The nanobody (VHH) followed here covers a largely helical surface of a peptidylprolyl isomerase from Flavobacteriaceae, where acidic and polar side chains lie among hydrophobic ones. All structures and binding outcomes described are computational estimates, and none has been measured.

Target sequence, possibly one domain of the protein: MKKLFTIIVLFIGVTTYSQDPLLQNSNAKVEMEAKELTNQYTAKLSLTGEQQLLFEQKVAEFLISRNKIEAKYSGKEKLNKLYKLQKEETAEMNDILTRPQLEVYKRVKLKFQPLDEVKTE

Starting nanobody: QVQLQESGGGLVQPGGSLRLSCAASGDISSLKYMGWYRQSPGKQRELVATIFRSGSTLHVYSVKGRFTISRENAKNAWYLQMNSLKPEDTGVYYCHALSGDYGGSWGQGTQVTVSS

The two are predicted to dock like this:
């Protein structure tokens, strides 16, 4: 979509010029979204500094994957892939979170990262 | 306490490759994650990549597709293959491991310089 690309590029005029503007905007948006989510989870889970770093980067990785799925797929196939991705993210958080933290994560994730918001077809 | 020792740093031209190695001197069976951080001059130490006990990996976006973390359990070692190196990859690279108990272990760092 050329219009969507152009709208995102509007903010490129105040940033670096020699790089792919769409790629830079995608990185910045993912980083901001991951930081915001991590701030919400930090308060709820009492994440340590090291946990916050790993958690934020793990969230950023899954947001990139989510964006690729949303760009490539539609309809039921997209929803199935997003559901699988969400289950994978939850399982991988076990590598970072303690067992009590993971239990809280599973409950609050329904509020912070609802799948129902992605069913707009 | 696990002691960590990095190797493989050096000077390389842009577009080049390096392979960093981290050897652990003790039992790594209790480690939750093993990884690489880097620190550029004037910046905070930042995560680069992690491999978890489960075998899953995490690479920060700026290095994804260019860097690959891997592990050799039999050697108590993990690696960072760095391809398509850029000047912004310059920094001191630290290996890091967190045991299941408390705190983490850090290597002393290895310098990576990407310059023509």
């Amino acid at each position: 979509m050329k219009k969507l690309f152009t709208i995102i590029v509007l903010f490129i005029g105040v940033t670096t010029y020699s790089q792919d503007p769409l790629l830079q905007n995608s990185n910045a948006k993912v980083e901001m979204e991951a930081k915001e989510l991590t701030n919400q989870y930090t308060a709820k889970l009492s994440l340590t500094g090291e946990q916050q770093l790993l958690f934020e980067q793990k969230v950023a990785e899954f947001l990139i994957s989510r964006n690729k799925i949303e760009a490539k797929y539609s309809g039921k196939e997209k929803l199935n892939k997003l559901y699988k991705l969400q289950k994978e993210e939850t399982a991988e958080m076990n590598d970072i979170l303690t067992r009590p933290q993971l239990e809280v994560y599973k409950r609050v994730k329904l509020k912070f990262q609802p799948l129902d918001e992605v069913k707009t077809e | 306490q696990v002691q960590l020792q990095e190797s493989g740093g050096g000077l390389v031209q842009p577009g080049g490759s390096l392979r960093l190695s981290c050897a652990a001197s003790g039992d790594i069976s209790s480690l939750k994650y093993m990884g690489w951080y880097r620190q550029s001059p004037g910046k905070q130490r930042e995560l680069v990549a992690t491999i978890f006990r489960s075998g899953s990996t995490l690479h920060v976006y700026s290095v994804k597709g260019r860097f690959t973390i891997s592990r050799e359990n039999a050697k108590n070692a993990w690696y960072l293959q760095m391809n398509s190196l850029k000047p912004e990859d310059t920094g001191v690279y630290y290996c890091h491991a967190l045991s299941g108990d408390y705190g983490g272990s850090w290597g002393q760092g290895t310098q990576v310089t990407v310059s023509s």

Numbering runs sequentially along each chain and follows no antibody scheme. In the starting model, the binder's Y33 in CDR1 lies against target E50 and L54. In CDR2, F52 rests on target D95 and I96, S54 and S56 hydrogen-bond to D95, and L58 touches Q57 and K58. H96 in CDR3 hydrogen-bonds to target E50, and framework residues add further contacts.

Every replacement is made in the binder. Each variant is built on and compared with the baseline, the best design up to that point.

## Variant 1: positions 33 and 52

Replacing Y with F at position 33 and F with L at position 52 is computed to be strongly unfavorable. The first replacement removes a hydroxyl beside target E50 and L54, and the second removes a ring from D95 and I96. The variant has no reliable docked arrangement, so new contacts cannot be read and neither replacement can be singled out.

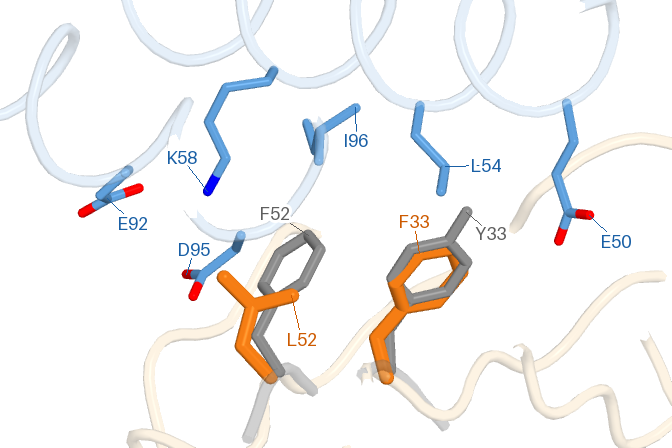
Y to F at position 33 and F to L at position 52, overlaid on the baseline pose near target E50, L54, D95 and I96, with old side chains gray, new ones orange and target residues blue. Here and below, any dashes link polar atoms that lie close in one sampled model; a bond that most other predictions lack is treated as absent in the text.

## Variant 2: positions 52 and 58

F to H at position 52 with L to N at position 58 gives a much poorer predicted binder. Both CDR2 side chains become more polar, which may weaken the packing against target D95 and I96 and against Q57 and K58. The model cannot place this variant with confidence, so that remains an inference.

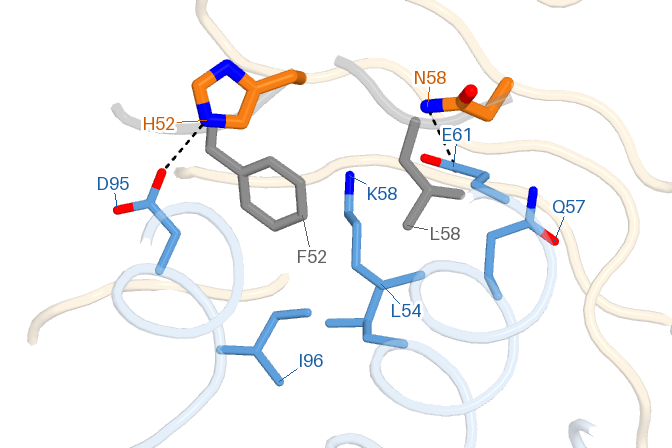
F to H at position 52 and L to N at position 58, near target Q57, K58, D95 and I96.

## Variant 3: positions 50, 54 and 58

Three CDR2 replacements, T to Y at position 50, S to K at position 54 and L to V at position 58, are together far inferior by the score. A large ring replaces a threonine that only grazes target L54, the serine hydroxyl bonded to D95 disappears, and the side chain against Q57 and K58 shortens. No dependable pose emerges to show which matters.

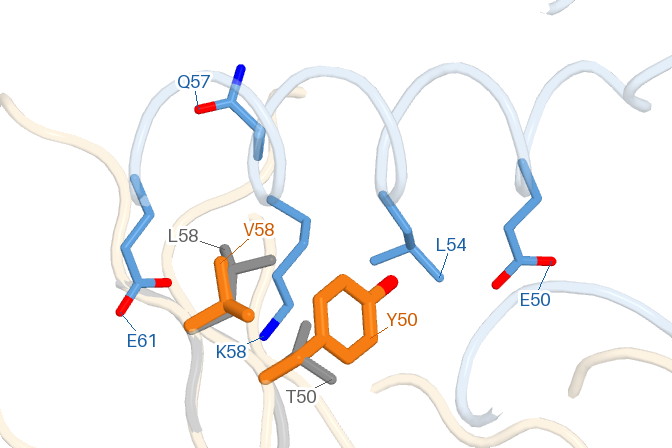
T to Y at position 50 and L to V at position 58, overlaid on the baseline pose near target L54, Q57 and K58.

## Variant 4: positions 33, 52 and 98

Combining Y to N at position 33, F to L at position 52 and L to W at position 98 is predicted to be helpful, and all three enter the baseline. In CDR3, L98 only brushes target E50, whereas W98 spreads its broad ring over Q51, I96, L97 and T98. The binder's N33 leaves E50 and L54 to hydrogen-bond with the backbone of target D95, and L52 keeps contact with D95.

The pose shifts. The binder's S54, S56 and H96 lose their earlier hydrogen bonds, while its K32 now lies against target D95 and bonds to the backbone of N94 and L97. No replacement can take sole credit, though L52 also appears in variant 1, so its effect seems to depend on its partners.

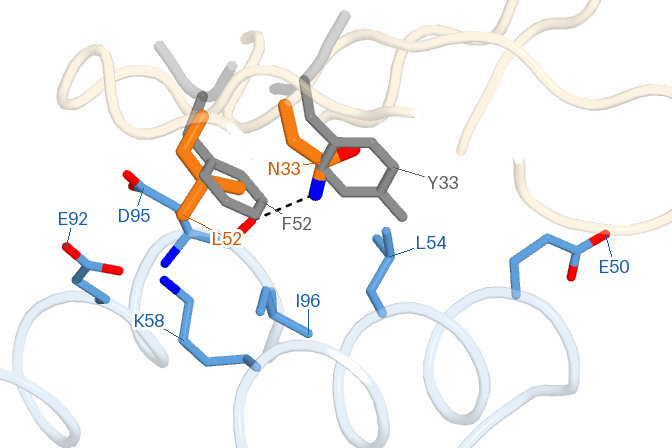
Y to N at position 33 and F to L at position 52, near target E50, L54, D95 and I96.

## Variant 5: position 52

On its own, L to I at position 52 is computed to be very unfavorable. L52 rests on target D95, but with isoleucine no convincing complex forms in the model. The two are equal in size and similarly hydrophobic, which points to shape: isoleucine branches closer to the backbone and may fit poorly here.

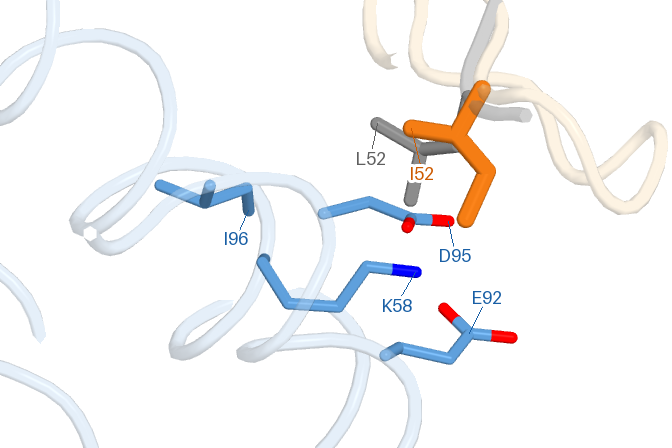
L to I at position 52, overlaid on the baseline pose near target E92, D95 and I96.

## Variant 6: position 54

S to R at position 54 yields a better predicted binder and is carried forward. The serine offers only a backbone hydrogen bond to target D95. Arginine keeps that bond, lays its long side chain along A91, E92 and D95, and forms a salt bridge with E92. Added packing, charge pairing or both could explain the gain.

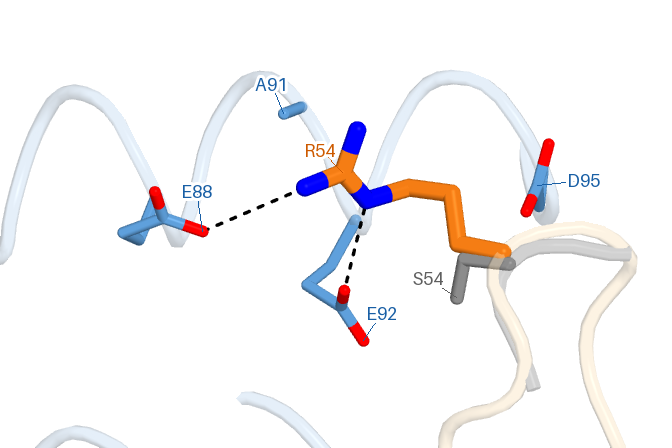
S to R at position 54, with the old binder overlaid on the new pose, near target A91, E92 and D95.

## Variant 7: position 58

The replacement of L with I at position 58 is superior by the score and joins the baseline. Isoleucine retains the contacts with target Q57 and K58 and also reaches L54, a plausible hydrophobic gain. The same exchange is predicted to be harmful at position 52, a reminder that local geometry decides whether a replacement is conservative.

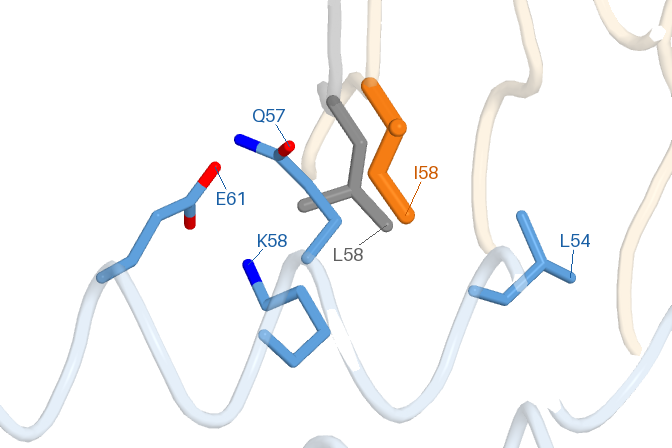
L to I at position 58, near target L54, Q57 and K58.

## Variant 8: positions 32, 50 and 56

K to L at position 32, T to V at position 50 and S to N at position 56 are jointly predicted to be very harmful. Leucine cannot reproduce the lysine's hydrogen bonds to the backbone of target N94 and L97, and it makes no lasting contact. V50 still touches target L54, while position 56 trades a hydrogen bond to E92 for one to E61.

The pose moves, and the binder's N33 and R53 swap their backbone-mediated bonds with target D95 for other polar contacts with it. Losing K32 is a likely cause, but it is not tested alone.

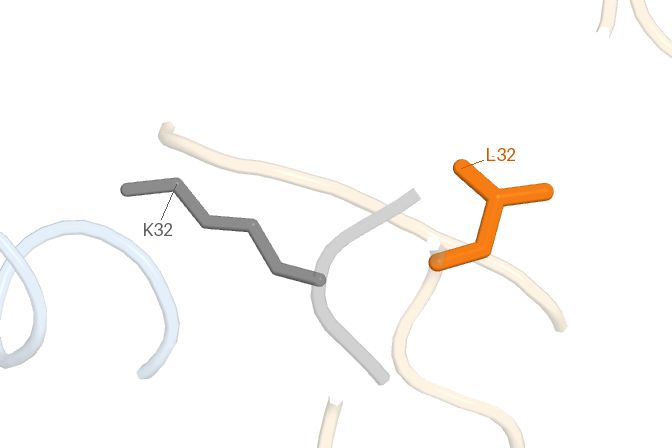
K to L at position 32, with the old binder overlaid on the new pose and no target residue close enough to draw.

## Variant 9: positions 58 and 101

With I to Y at position 58 and D to K at position 101, the design is a far poorer predicted binder. Y58 holds none of the isoleucine's contacts with target L54, Q57 and K58, perhaps because the ring is too bulky. In CDR3, D101 only skirts target T98, R99 and P100, and K101 finds no stable partner. The binder's framework L47 also leaves target L53 and L54, and a new salt bridge from binder R53 to target D95 does not compensate.

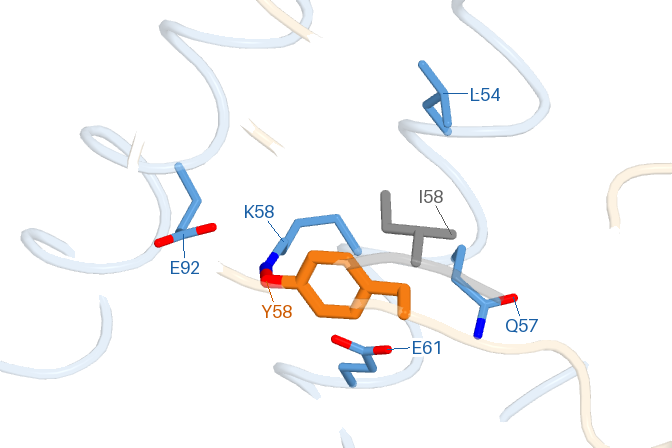
I to Y at position 58, near target L54, Q57 and K58.

## Variant 10: positions 54 and 101

R to S at position 54 together with D to N at position 101 is markedly inferior by the score. Serine hydrogen-bonds to target D95 but gives up the arginine's packing and its salt bridge with E92, while N101 makes no consistent contact. This reverses variant 6, so position 54 probably accounts for at least part of the loss.

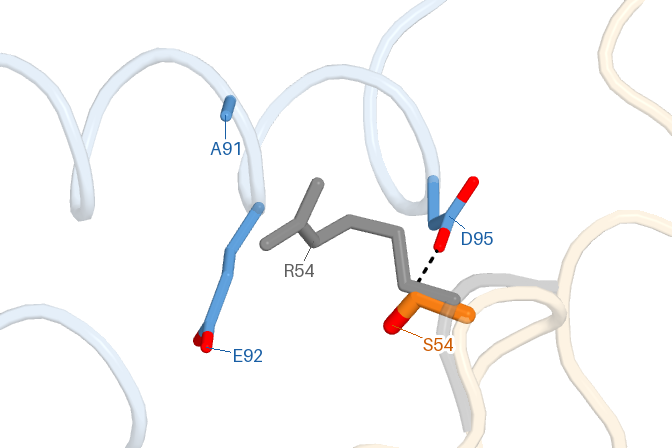
R to S at position 54, near target A91, E92 and D95.

## Variant 11: position 52

L to G at position 52 is computed to be highly unfavorable. Glycine removes the side chain resting on target D95 and makes the loop more flexible, and the model finds no trustworthy pose. Alongside variant 5, this suggests that the site needs both leucine's bulk and its shape.

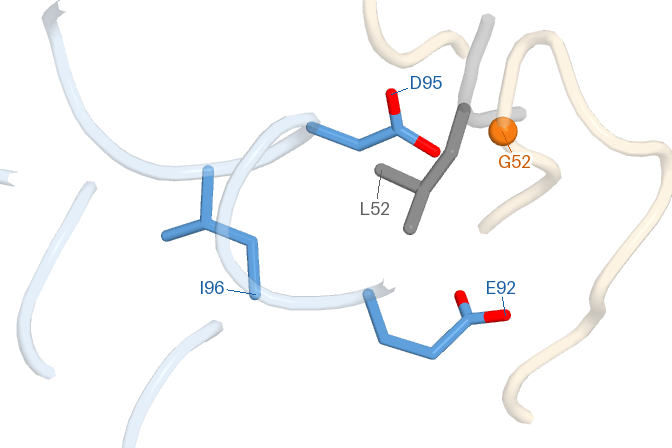
L to G at position 52, near target E92, D95 and I96.

## Variant 12: positions 54 and 101

Pairing R to I at position 54 with D to E at position 101 is computed to be favorable, and both replacements are kept. I54 loses the salt bridge with target E92 but preserves the packing on A91 and the backbone bond to D95. E101, one carbon longer than aspartate, settles against target T98 and hydrogen-bonds to the backbone of R99. The binder's R53 also gains a salt bridge with target D95, and its S56 now packs against E92.

The two effects cannot be separated, but a positive charge at position 54 is evidently not essential. Covering target A91 may be the feature that arginine and isoleucine usefully share.

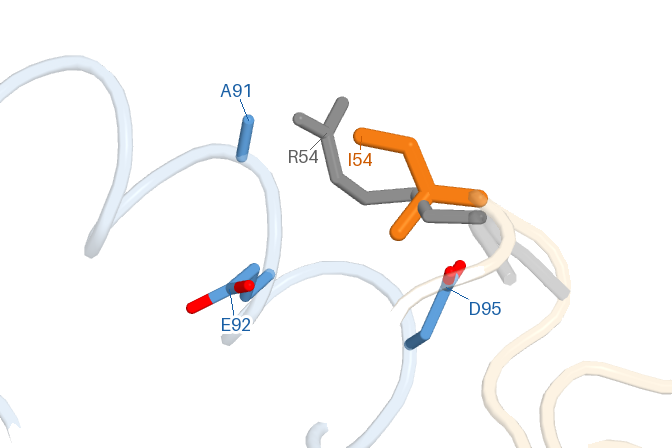
R to I at position 54, near target A91, E92 and D95.

## Variant 13: positions 54, 98 and 101

I to S at position 54, W to L at position 98 and E to D at position 101 restore three starting residues and make a much poorer predicted binder. S54 no longer covers target A91, and L98 touches I96 and L97 but misses Q51 and T98. D101 forms a salt bridge with target R99 in place of the glutamate's contacts. The binder's L52 and S56 also lose contacts with target E92, so the loss appears widely spread.

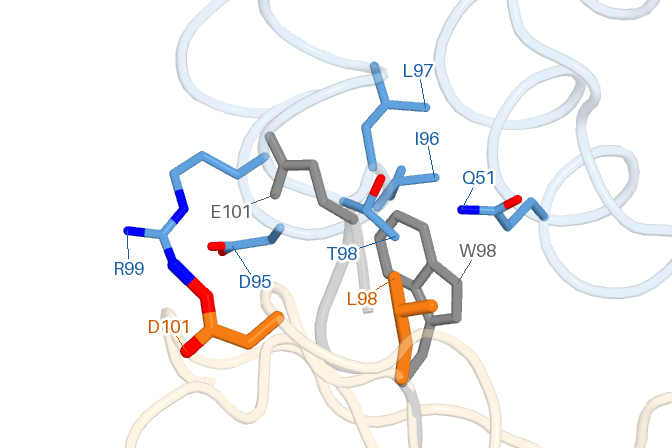
W to L at position 98 and E to D at position 101, with the old binder overlaid on the new pose, near target Q51, I96, L97, T98 and R99.

## Variant 14: positions 52 and 58

L to S at position 52 plus I to W at position 58 is predicted to be severely harmful. A small polar residue replaces the leucine against target E92 and D95, and a large ring replaces the isoleucine against L54, Q57 and K58. The docking is too uncertain to interpret, although these replacements resemble those in variants 11 and 9.

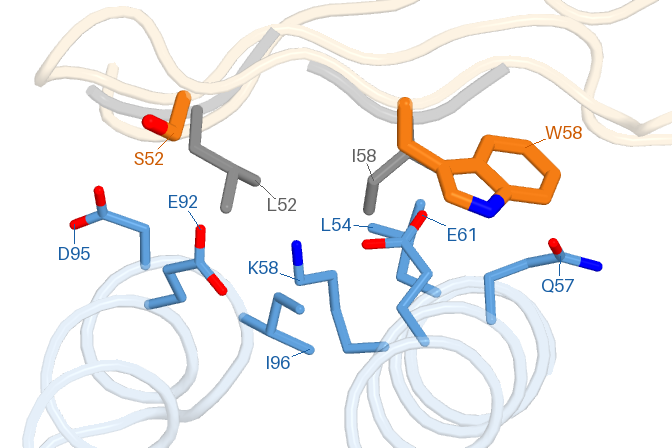
L to S at position 52 and I to W at position 58, overlaid on the baseline pose near target L54, Q57, K58, E92 and D95.

## Variant 15: positions 33, 54 and 98

The combination of N to Y at position 33, I to D at position 54 and W to V at position 98 is far inferior by the score. It removes the amide bonded to the target's D95 backbone, brings a negative charge near acidic E92 and D95, and greatly shrinks the side chain covering Q51, I96, L97 and T98. Any of these could be responsible, and no credible pose is available to decide.

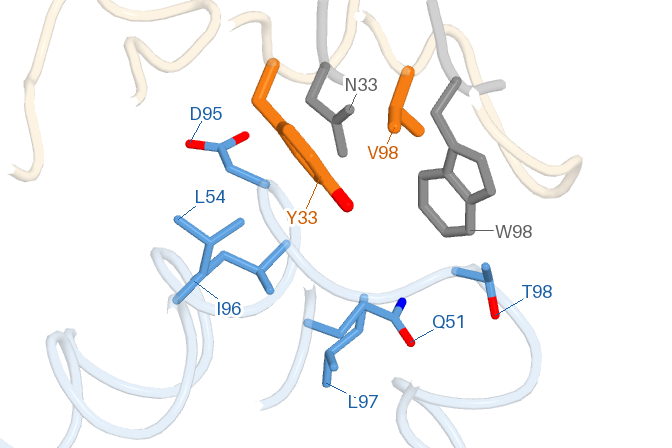
N to Y at position 33 and W to V at position 98, near target Q51, D95, I96, L97 and T98.

## Variant 16: positions 33, 52 and 101

N to M at position 33, L to H at position 52 and E to Y at position 101 are computed to be strongly unfavorable as a set. Methionine lacks the amide that bonds to the target's D95 backbone, and rings replace the side chains fitted against E92 and D95 and against T98. The binder's placement becomes uncertain, leaving the individual effects unresolved.

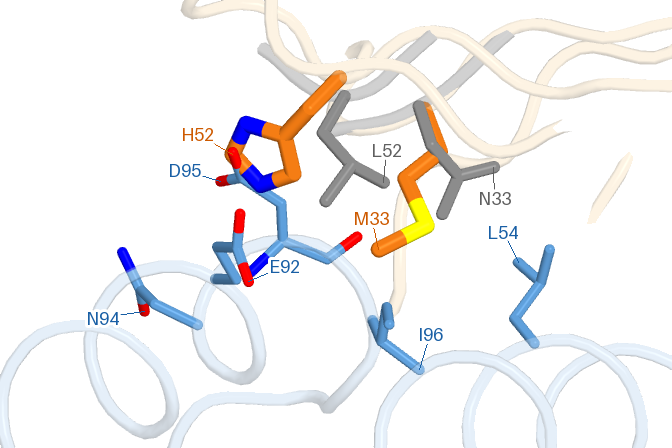
N to M at position 33 and L to H at position 52, overlaid on the baseline pose near target E92, N94 and D95.

## Variant 17: position 98

W to H at position 98, made alone, is predicted to be very harmful. Histidine hydrogen-bonds to the backbone of target I96 but loses the tryptophan's packing across Q51, I96, L97 and T98. The binder's R53 salt bridge and the packing of its S56 and E101 go too. The large ring therefore seems to support the surrounding interface as well as its own patch.

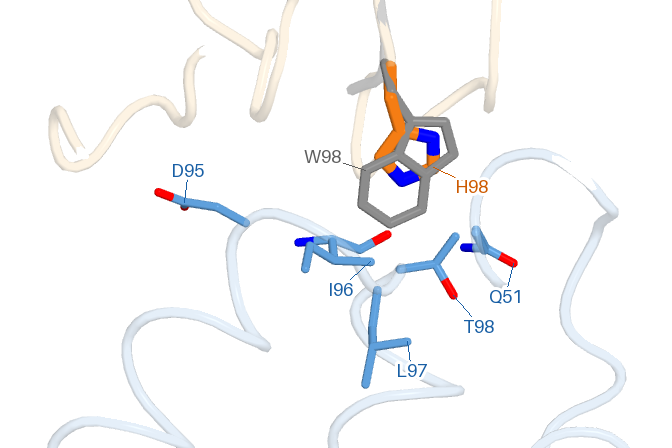
W to H at position 98, with the old binder overlaid on the new pose, near target Q51, I96, L97 and T98.

## The resulting design

The best design overall is variant 12, which carries N33, L52, I54, I58, W98 and E101. It is a far better predicted binder than the starting nanobody, and its interface is modelled with confidence.

Final sequence: QVQLQESGGGLVQPGGSLRLSCAASGDISSLKNMGWYRQSPGKQRELVATILRIGSTIHVYSVKGRFTISRENAKNAWYLQMNSLKPEDTGVYYCHAWSGEYGGSWGQGTQVTVSS

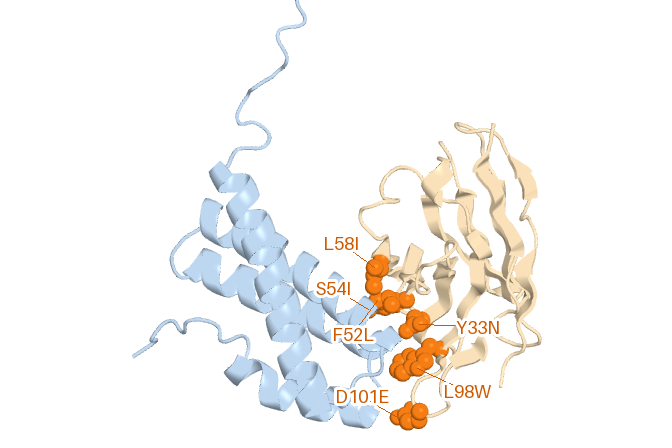
The whole final complex, with the target pale blue, the binder pale orange and the side chains that differ from the start as orange spheres.

## What this target wants

The predictions favor a binder that grips the target stretch from A91 to R99, centered on D95, while covering the helix bearing L54. Single replacements give the firmest guidance. They favor tryptophan at binder position 98, spanning target Q51 and I96 to T98, and leucine at position 52 against E92 and D95. They also favor isoleucine at position 58 against L54, Q57 and K58, and a side chain larger than serine at position 54, where arginine and isoleucine both reach A91.

With less certainty, they favor the binder's K32, N33 and E101 as hydrogen-bond partners for the target backbone. In the final model, binder R53 pairs with target D95, framework L47 covers L53 and L54, and framework Y37 and W106 lie against E50.

The predictions argue against a smaller residue at position 98 and against isoleucine or glycine at position 52. More tentatively, they discourage large rings at position 58, an acid at position 54 and hydrophobic residues at positions 32 and 33. New salt bridges appear in improved and weakened variants alike, so the models favor them only where the close packing and backbone hydrogen bonds survive.